Scientist: The target is SsrA-binding protein from Campylobacterota: MSINLIAKNKKAYHNYEILEKFEAGIVLQGAEVKALRAKRANLNDAYCRFIKGELHLINAHIAHLDTTNTNYSRDTRSPRKLLLHKKELNKLHDAIEKEGFTIVPLSLYFNARNLAKVSIAIGRGKQLHDKRETLKKRTQEREAQQAMKNYNR

The starting binder is a nanobody: QVQLVESGGGLVQAGDSLRLSCAASGRSSSSKAMGWFRQALGKEREFVAVIFLKTDRTYYTDSVKGRFTISRDNAKNTVYLQMNSLKPEDTAVYYCARLANTRSLSGGSRDEDDYWGQGTQVTVSS

Structure prediction before any mutation:
Amino acid sequence: MSINLIAKNKKAYHNYEILEKFEAGIVLQGAEVKALRAKRANLNDAYCRFIKGELHLINAHIAHLDTTNTNYSRDTRSPRKLLLHKKELNKLHDAIEKEGFTIVPLSLYFNARNLAKVSIAIGRGKQLHDKRETLKKRTQEREAQQAMKNYNR
Amino acid sequence: QVQLVESGGGLVQAGDSLRLSCAASGRSSSSKAMGWFRQALGKEREFVAVIFLKTDRTYYTDSVKGRFTISRDNAKNTVYLQMNSLKPEDTAVYYCARLANTRSLSGGSRDEDDYWGQGTQVTVSS
Repeated sequence: MSINLIAKNKKAYHNYEILEKFEAGIVLQGAEVKALRAKRANLNDAYCRFIKGELHLINAHIAHLDTTNTNYSRDTRSPRKLLLHKKELNKLHDAIEKEGFTIVPLSLYFNARNLAKVSIAIGRGKQLHDKRETLKKRTQEREAQQAMKNYNR
Repeated sequence: QVQLVESGGGLVQAGDSLRLSCAASGRSSSSKAMGWFRQALGKEREFVAVIFLKTDRTYYTDSVKGRFTISRDNAKNTVYLQMNSLKPEDTAVYYCARLANTRSLSGGSRDEDDYWGQGTQVTVSS
């Protein structure tokens, strides 16, 4: 498993109930591997989606370390293909498309064999302990804002 | 209308096994999953296990993974929870539920479109 942590999605455990974790490979360009060695990556706004049947890590930031490299064609937040066994991909696809879950990236690391990996999870948003309480709070906030507008006419 | 009736609870010793059953009657076209929840005295209801009706895939809360197994018998419209290696911390009222979505899996939450059984007590003595 992980030996050398590169980046951690600090918000994941606050925002999601984690139901099952997976280790995925990640397809990188050579310049991106160098950036990961320097720990120049950020997962805080990242998420996973299927694109043309393949799972991708979206909106993860991997820096450009070589400012003279004009041949680097891919944006620092470009989608990156994730590599998993077929059974795992089928389960993740069902989780998103049929079961209503989200796939959340947790961490990016080099494993014991020095390969770049992403820990991802099937998760459910921790939207609130009491949905009714949240709707009530939002309603009260709207009503307060409307009352202030009425006073300022 | 959906009715859910749980059975199989009881008093057991730590390390024992129990199998809970939940018989469902009636039909809800909005149901996506059936699951088990539990509520210990003085605590909020928590998710235990779920099985999705279209995929037969199962998910568990961390504290029961490897010990509990959810399954179903579609012909009998029944869902089961096999509980092995029981611990005193598993003591609770166990509720069967028929879920319209995944919102109830986030502890404490209750969706108005879900159907719930009356519950069955499981007590695990040390």

Where do they meet?

Colleague: The target offers a helix bearing Lys91, Asp94, Lys98 and Glu99, a loop with Phe101, and strands carrying Leu19, Ile122 and Arg124. The binder's CDR2 loop lies against the helix and Phe101, while CDR3 reaches Phe101 and Arg124. All the complexes are models, and every binding outcome is predicted from them rather than measured. Numbering runs sequentially along each chain, without an antibody scheme.

Scientist: What does Thr55→Lys/Arg57→Asn do in the binder's CDR2?

Colleague: Computed binding drops sharply, so the start remains the working design. Thr55 hydrogen-bonds to target Glu99, and Arg57 forms a salt bridge with target Asp94. The variant has no reliable placement on the target, so its contacts are unknown and neither mutation can be singled out.

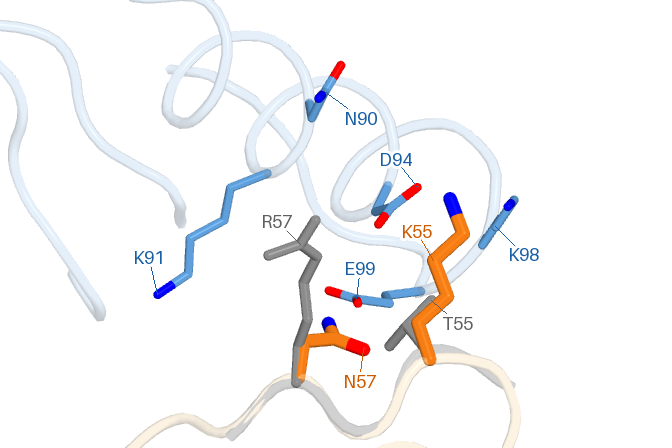
Thr55→Lys/Arg57→Asn on the earlier pose near target Asp94, Lys98 and Glu99, with old side chains gray, new ones orange and target residues blue. Only one of the repeated predictions is pictured each time, with dashes for its possible hydrogen bonds; some don't hold up in repeat predictions, and the text doesn't count them.

Scientist: And Phe52→Met/Arg57→Ser, in the same loop?

Colleague: Computed binding goes up, and this becomes the working design. Met52 rests against target Glu99 and Phe101, as the phenylalanine does. Ser57 gives up the salt bridge and instead hydrogen-bonds to Glu99. The binder shifts, gaining a backbone hydrogen bond from its Ser106 to target Glu17, while its Thr55 leaves target Lys98 and its Leu105 leaves target Phe101. A flexible methionine and a small hydroxyl may fit better around Glu99, though their effects can't be separated.

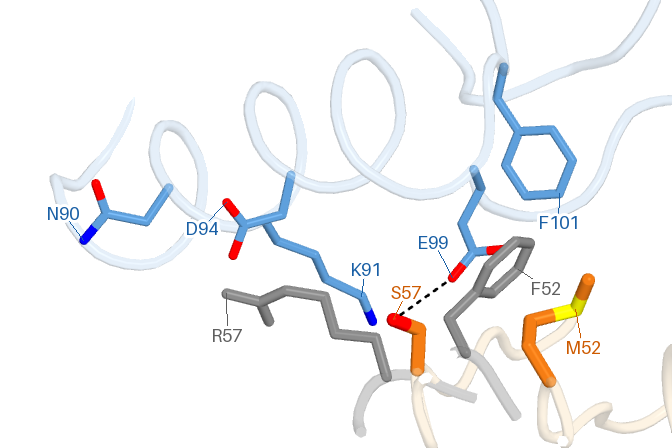
Phe52→Met/Arg57→Ser beside target Asp94, Glu99 and Phe101.

Scientist: What about Tyr59→Trp/Thr102→Ile, spanning CDR2 and CDR3?

Colleague: That pair is predicted to be very harmful. Tyr59 nestles among target Leu19, Lys91, Ala95, Glu99, Phe101 and Ile122, and binder Thr102 also touches Phe101. Tryptophan may be too bulky for that space, but no dependable complex emerges, and the isoleucine could contribute too.

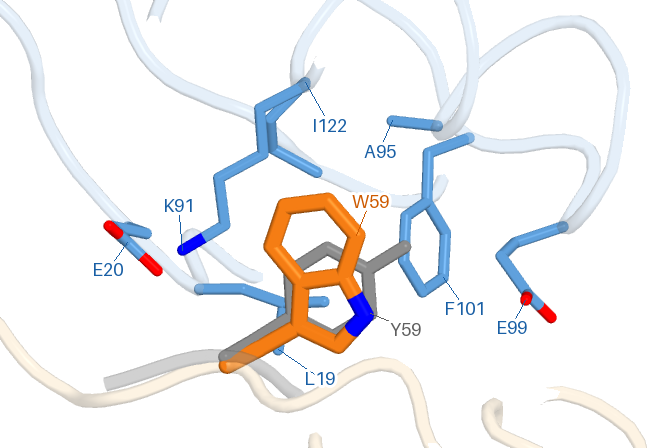
Tyr59→Trp among target Leu19, Lys91, Ala95, Phe101 and Ile122.

Scientist: How does Thr55→Val/Ser104→His fare?

Colleague: Computed binding falls a long way, and the binder's position becomes uncertain. Valine resembles threonine in shape but lacks the hydroxyl that bonds to target Glu99, a plausible cost. Ser104, in CDR3, only grazes target Glu17, although a larger histidine might cause trouble of its own.

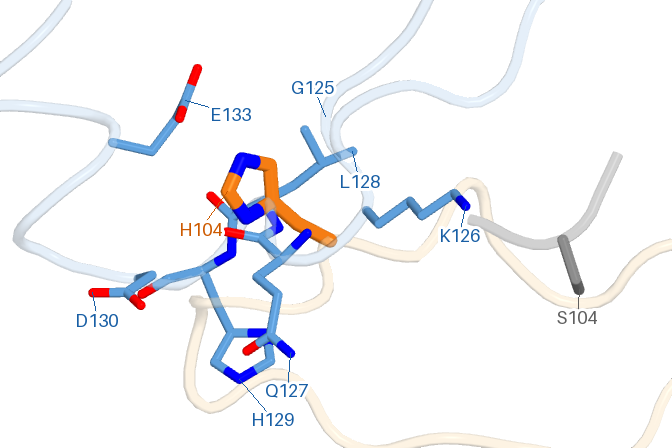
Ser104→His on the earlier pose, near target Lys126, Gln127 and Leu128.

Scientist: And Met52→His/Arg103→Thr?

Colleague: The prediction is strongly harmful, with no trustworthy arrangement to inspect. Arg103, in CDR3, merely brushes target Glu17 and Lys126, whereas Met52 lies against target Glu99 and Phe101. That makes the rigid, more polar histidine the likelier culprit, by inference only.

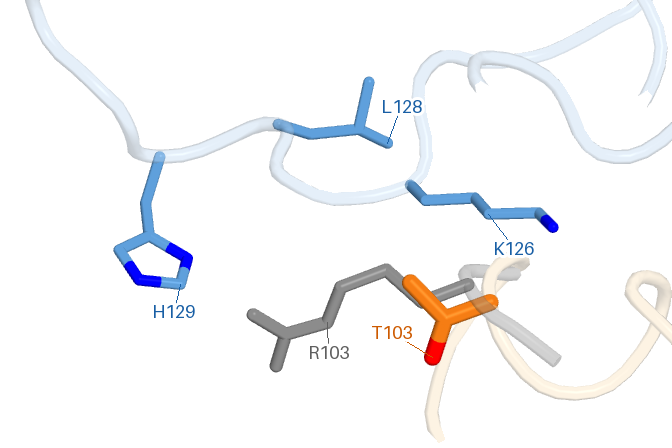
Arg103→Thr on the earlier pose, near target Lys126, Leu128 and His129.

Scientist: What does Tyr59→Val do alone?

Colleague: It sends computed binding steeply down, and the model no longer settles on a binding mode. Here the loss belongs to one position. Valine is hydrophobic, but probably too short to fill the space the tyrosine ring occupies between the target's helix, Phe101 and Ile122.

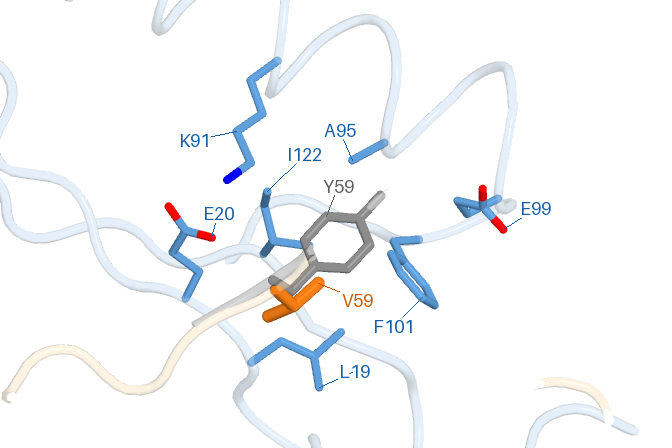
Tyr59→Val on the earlier pose, among target Lys91, Ala95, Phe101 and Ile122.

Scientist: What about Ser104→Arg/Ser106→Thr in CDR3?

Colleague: The pair is predicted to be helpful and joins the working design. Arg104 reaches target Lys126 and Gln127, despite sitting near the like charge of target Arg124. Thr106 loses the serine's hydrogen bonds to target Glu17 and just skims Leu128.

The binder also repositions. Its framework Phe37 meets target Glu17, its Leu99 meets target Arg124, and its Asn101 backbone hydrogen-bonds to that arginine, while some packing on target Leu19 and Lys21 is lost. The gain may come from this wider rearrangement, and neither mutation can claim it alone.

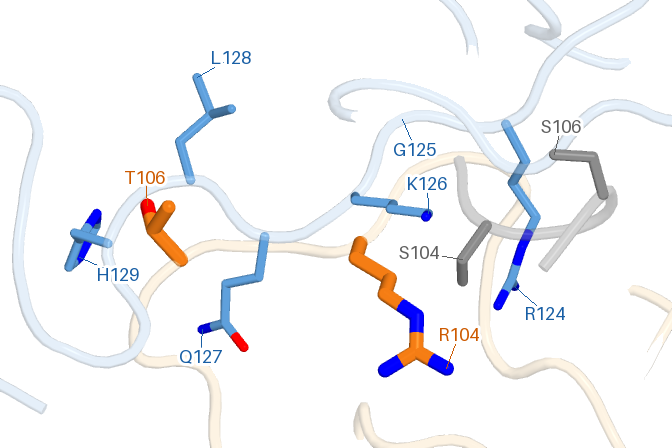
Ser104→Arg/Ser106→Thr near target Arg124, Lys126, Gln127 and Leu128, with the old binder laid onto the new pose.

Scientist: And Leu99→Phe, in the same loop?

Colleague: Computed binding is essentially unchanged, so the working design keeps leucine. Leu99 leans on target Arg124, while the phenylalanine finds no lasting partner, and a shift takes binder Phe37 off target Glu17. The contacts don't explain why those losses cost so little.

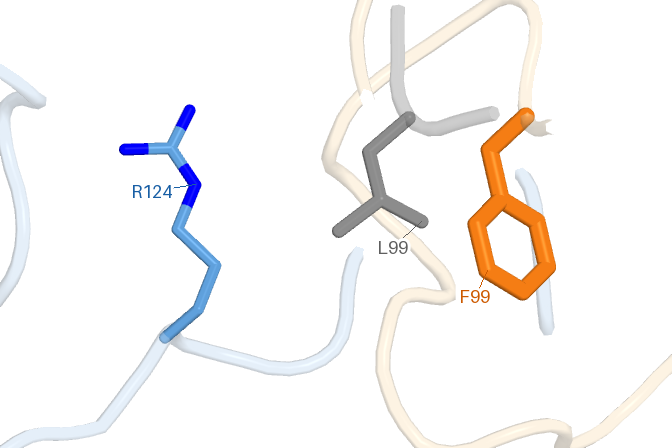
Leu99→Phe beside target Arg124.

Scientist: What happens with Tyr59→Gly/Thr102→Ile?

Colleague: Computed binding goes far down, leaving no credible complex. Glycine removes the ring that sits against target Lys91, Ala95, Phe101 and Ile122. Binder Thr102 now hydrogen-bonds to the backbone of target Glu99 and Gly100, which an isoleucine side chain cannot do. Either loss might be enough.

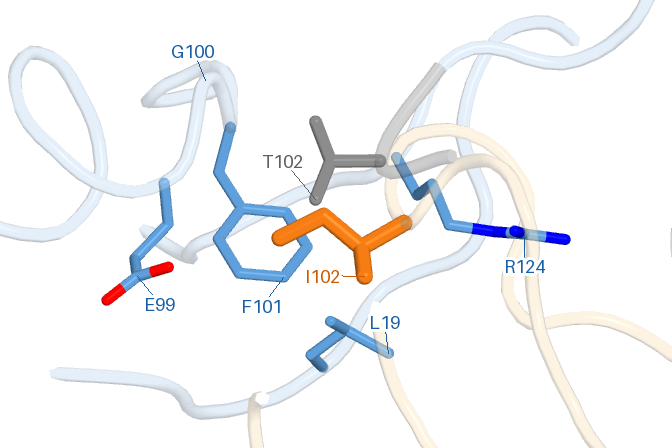
Thr102→Ile on the earlier pose, near target Glu99, Gly100 and Phe101.

Scientist: And Lys32→Leu/Thr102→Pro, which brings in CDR1?

Colleague: This is predicted to be highly harmful, and the variant can't be placed with confidence. Lys32 lies against target Glu99, so leucine removes a positive charge beside an acid. Proline lacks the threonine's hydroxyl and constrains the backbone, possibly distorting CDR3. Their shares of the damage are unknown.

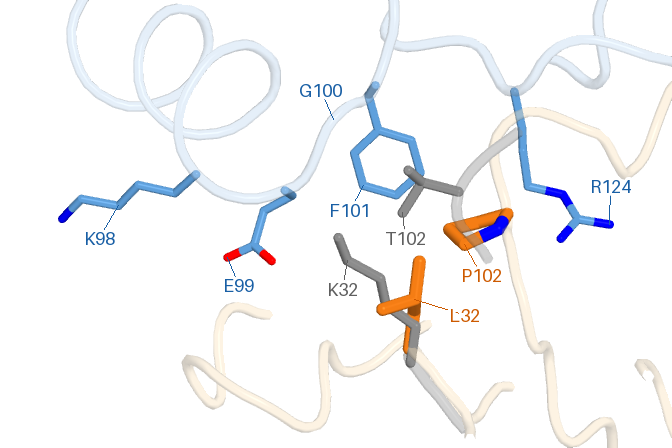
Lys32→Leu/Thr102→Pro on the earlier pose, near target Glu99, Gly100 and Phe101.

Scientist: How about Tyr59→Gly/Asp114→Asn?

Colleague: There is a large drop in computed binding, with no dependable geometry. The tyrosine ring is gone again, and neutral asparagine cannot keep the salt bridge between CDR3's Asp114 and target Arg124. Since shortening residue 59 is damaging by itself, this says little about the bridge's worth.

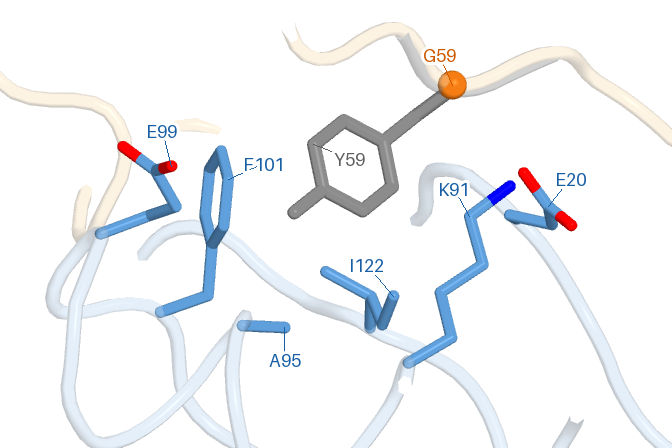
Tyr59→Gly on the earlier pose, among target Lys91, Ala95, Phe101 and Ile122.

Scientist: What does Leu99→Trp do?

Colleague: Computed binding rises, and the working design takes the tryptophan. Where leucine touches only target Arg124, Trp99 spans target Leu19, Phe101 and Arg124. The binder adjusts, bringing its framework Phe47 onto target Glu17. The broad indole ring seems to reach a hydrophobic patch that neither leucine nor phenylalanine does, so aromatic character alone is apparently not enough.

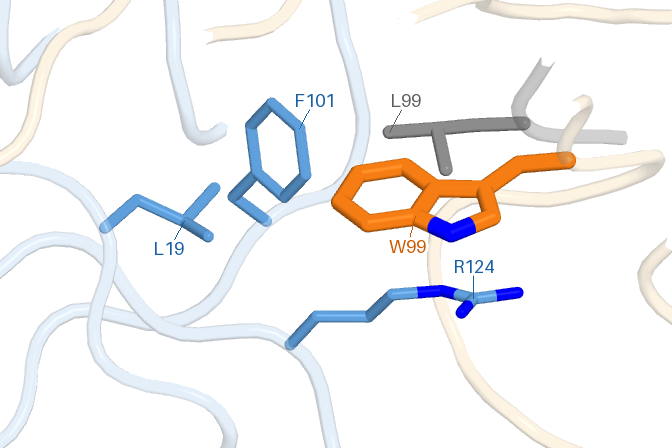
Leu99→Trp beside target Leu19, Phe101 and Arg124.

Scientist: And Thr55→Asp/Asn101→Phe, in the binder's CDR2 and CDR3?

Colleague: Together they are predicted to be severely harmful, and no convincing fit appears. Aspartate would replace a hydrogen bond to target Glu99 with a like charge beside it. Asn101 bonds to target Arg124 through its backbone, which phenylalanine could retain in principle, though the ring might displace the loop.

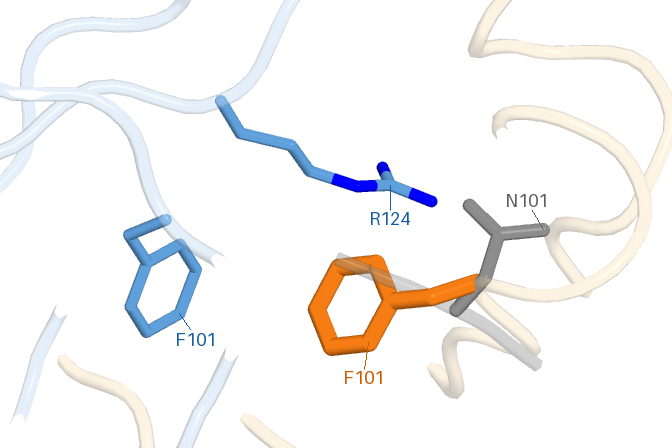
Binder Asn101→Phe on the earlier pose, near target Phe101 and Arg124.

Scientist: What about Arg103→Thr/Arg104→Lys?

Colleague: It is predicted to be harmless but no real gain, so both arginines stay. Position 103 trades a hydrogen bond to the backbone of target Gly100 for packing against Gly125 and Leu128. Position 104 goes from touching target Gly125 to bonding with it backbone to backbone and resting on Arg124. These exchanges may cancel out. Tolerance of Thr103 here also adds suspicion to histidine in the earlier Met52→His/Arg103→Thr.

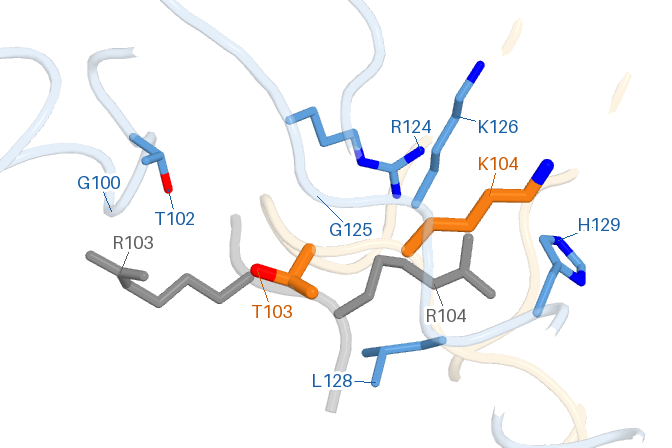
Arg103→Thr/Arg104→Lys near target Gly100, Arg124, Gly125 and Leu128.

Scientist: And Met52→Phe/Ser57→Arg, restoring the starting residues?

Colleague: Computed binding goes down heavily. Arg57 regains the salt bridge to target Asp94, but the serine's hydrogen bond to target Glu99 disappears. Phe52 touches Glu99 without the methionine's contact to target Phe101, and as the binder moves, its Thr55 stops packing against Glu99. A close fit around Glu99 and Phe101 appears to outweigh that bridge.

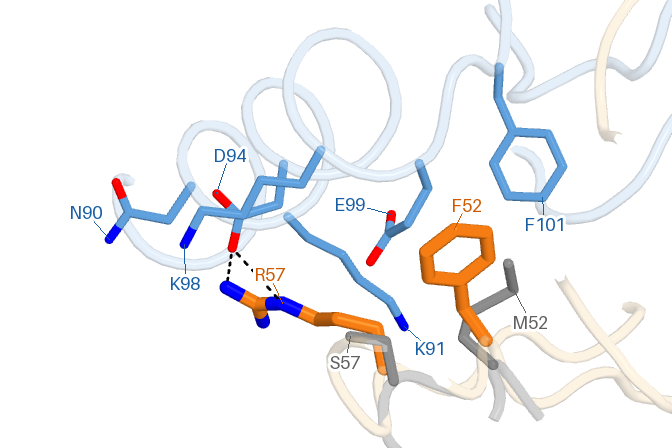
Met52→Phe/Ser57→Arg beside target Asp94, Glu99 and Phe101.

Scientist: How does Thr55→Arg/Leu105→Lys fare?

Colleague: It comes out very harmful in the prediction, with the binder's placement unresolved. Leu105, in CDR3, has no consistent target contact, which points toward position 55 without proving it. Arginine could complement target Glu99 in charge, but it is much longer than threonine and lacks the hydroxyl that bonds there.

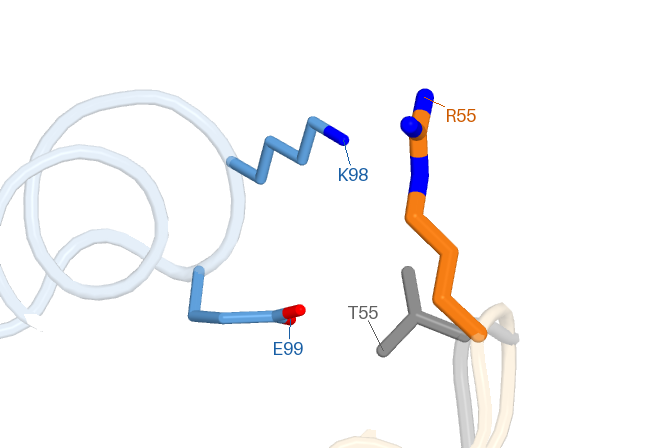
Thr55→Arg on the earlier pose, near target Lys98 and Glu99.

Scientist: Which design is best overall?

Colleague: The one carrying Phe52→Met/Arg57→Ser/Leu99→Trp/Ser104→Arg/Ser106→Thr: QVQLVESGGGLVQAGDSLRLSCAASGRSSSSKAMGWFRQALGKEREFVAVIMLKTDSTYYTDSVKGRFTISRDNAKNTVYLQMNSLKPEDTAVYYCARWANTRRLTGGSRDEDDYWGQGTQVTVSS

Its computed binding is far above the start's, and its interface is modelled with confidence.

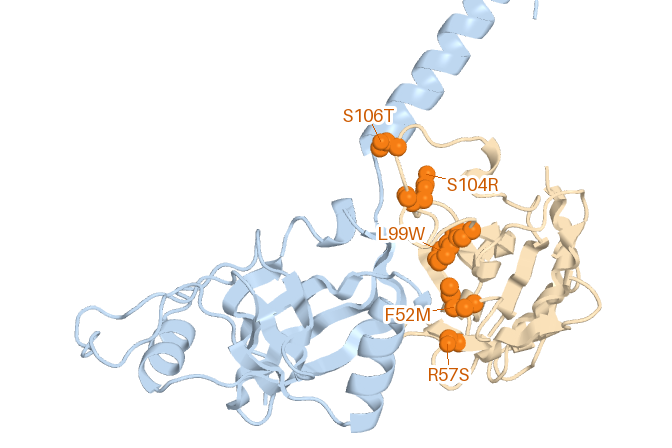
The whole final complex, with the target pale blue, the binder pale orange and side chains that differ from the start as orange spheres.

Scientist: So what does this target want from a binder?

Colleague: The predictions favor hydrophobic packing around target Phe101 and small hydrogen-bond donors around target Glu99. On the binder, the packing comes from tyrosine at 59, flexible methionine at 52 and broad tryptophan at 99. Thr55 and Ser57 offer hydroxyls to Glu99, while Lys32 and Thr102 bond to its backbone.

Around that core, binder Asn101 and Asp114 hold target Arg124, framework Phe37 and Phe47 cover target Glu17, and framework Lys65 pairs with target Glu20. Binder positions 103 and 104 allow some variation.

The predictions argue against replacing Tyr59 and against restoring phenylalanine at 52 together with arginine at 57. They also disfavor losing the hydroxyl at 55 or 102, although that evidence comes only from paired mutations.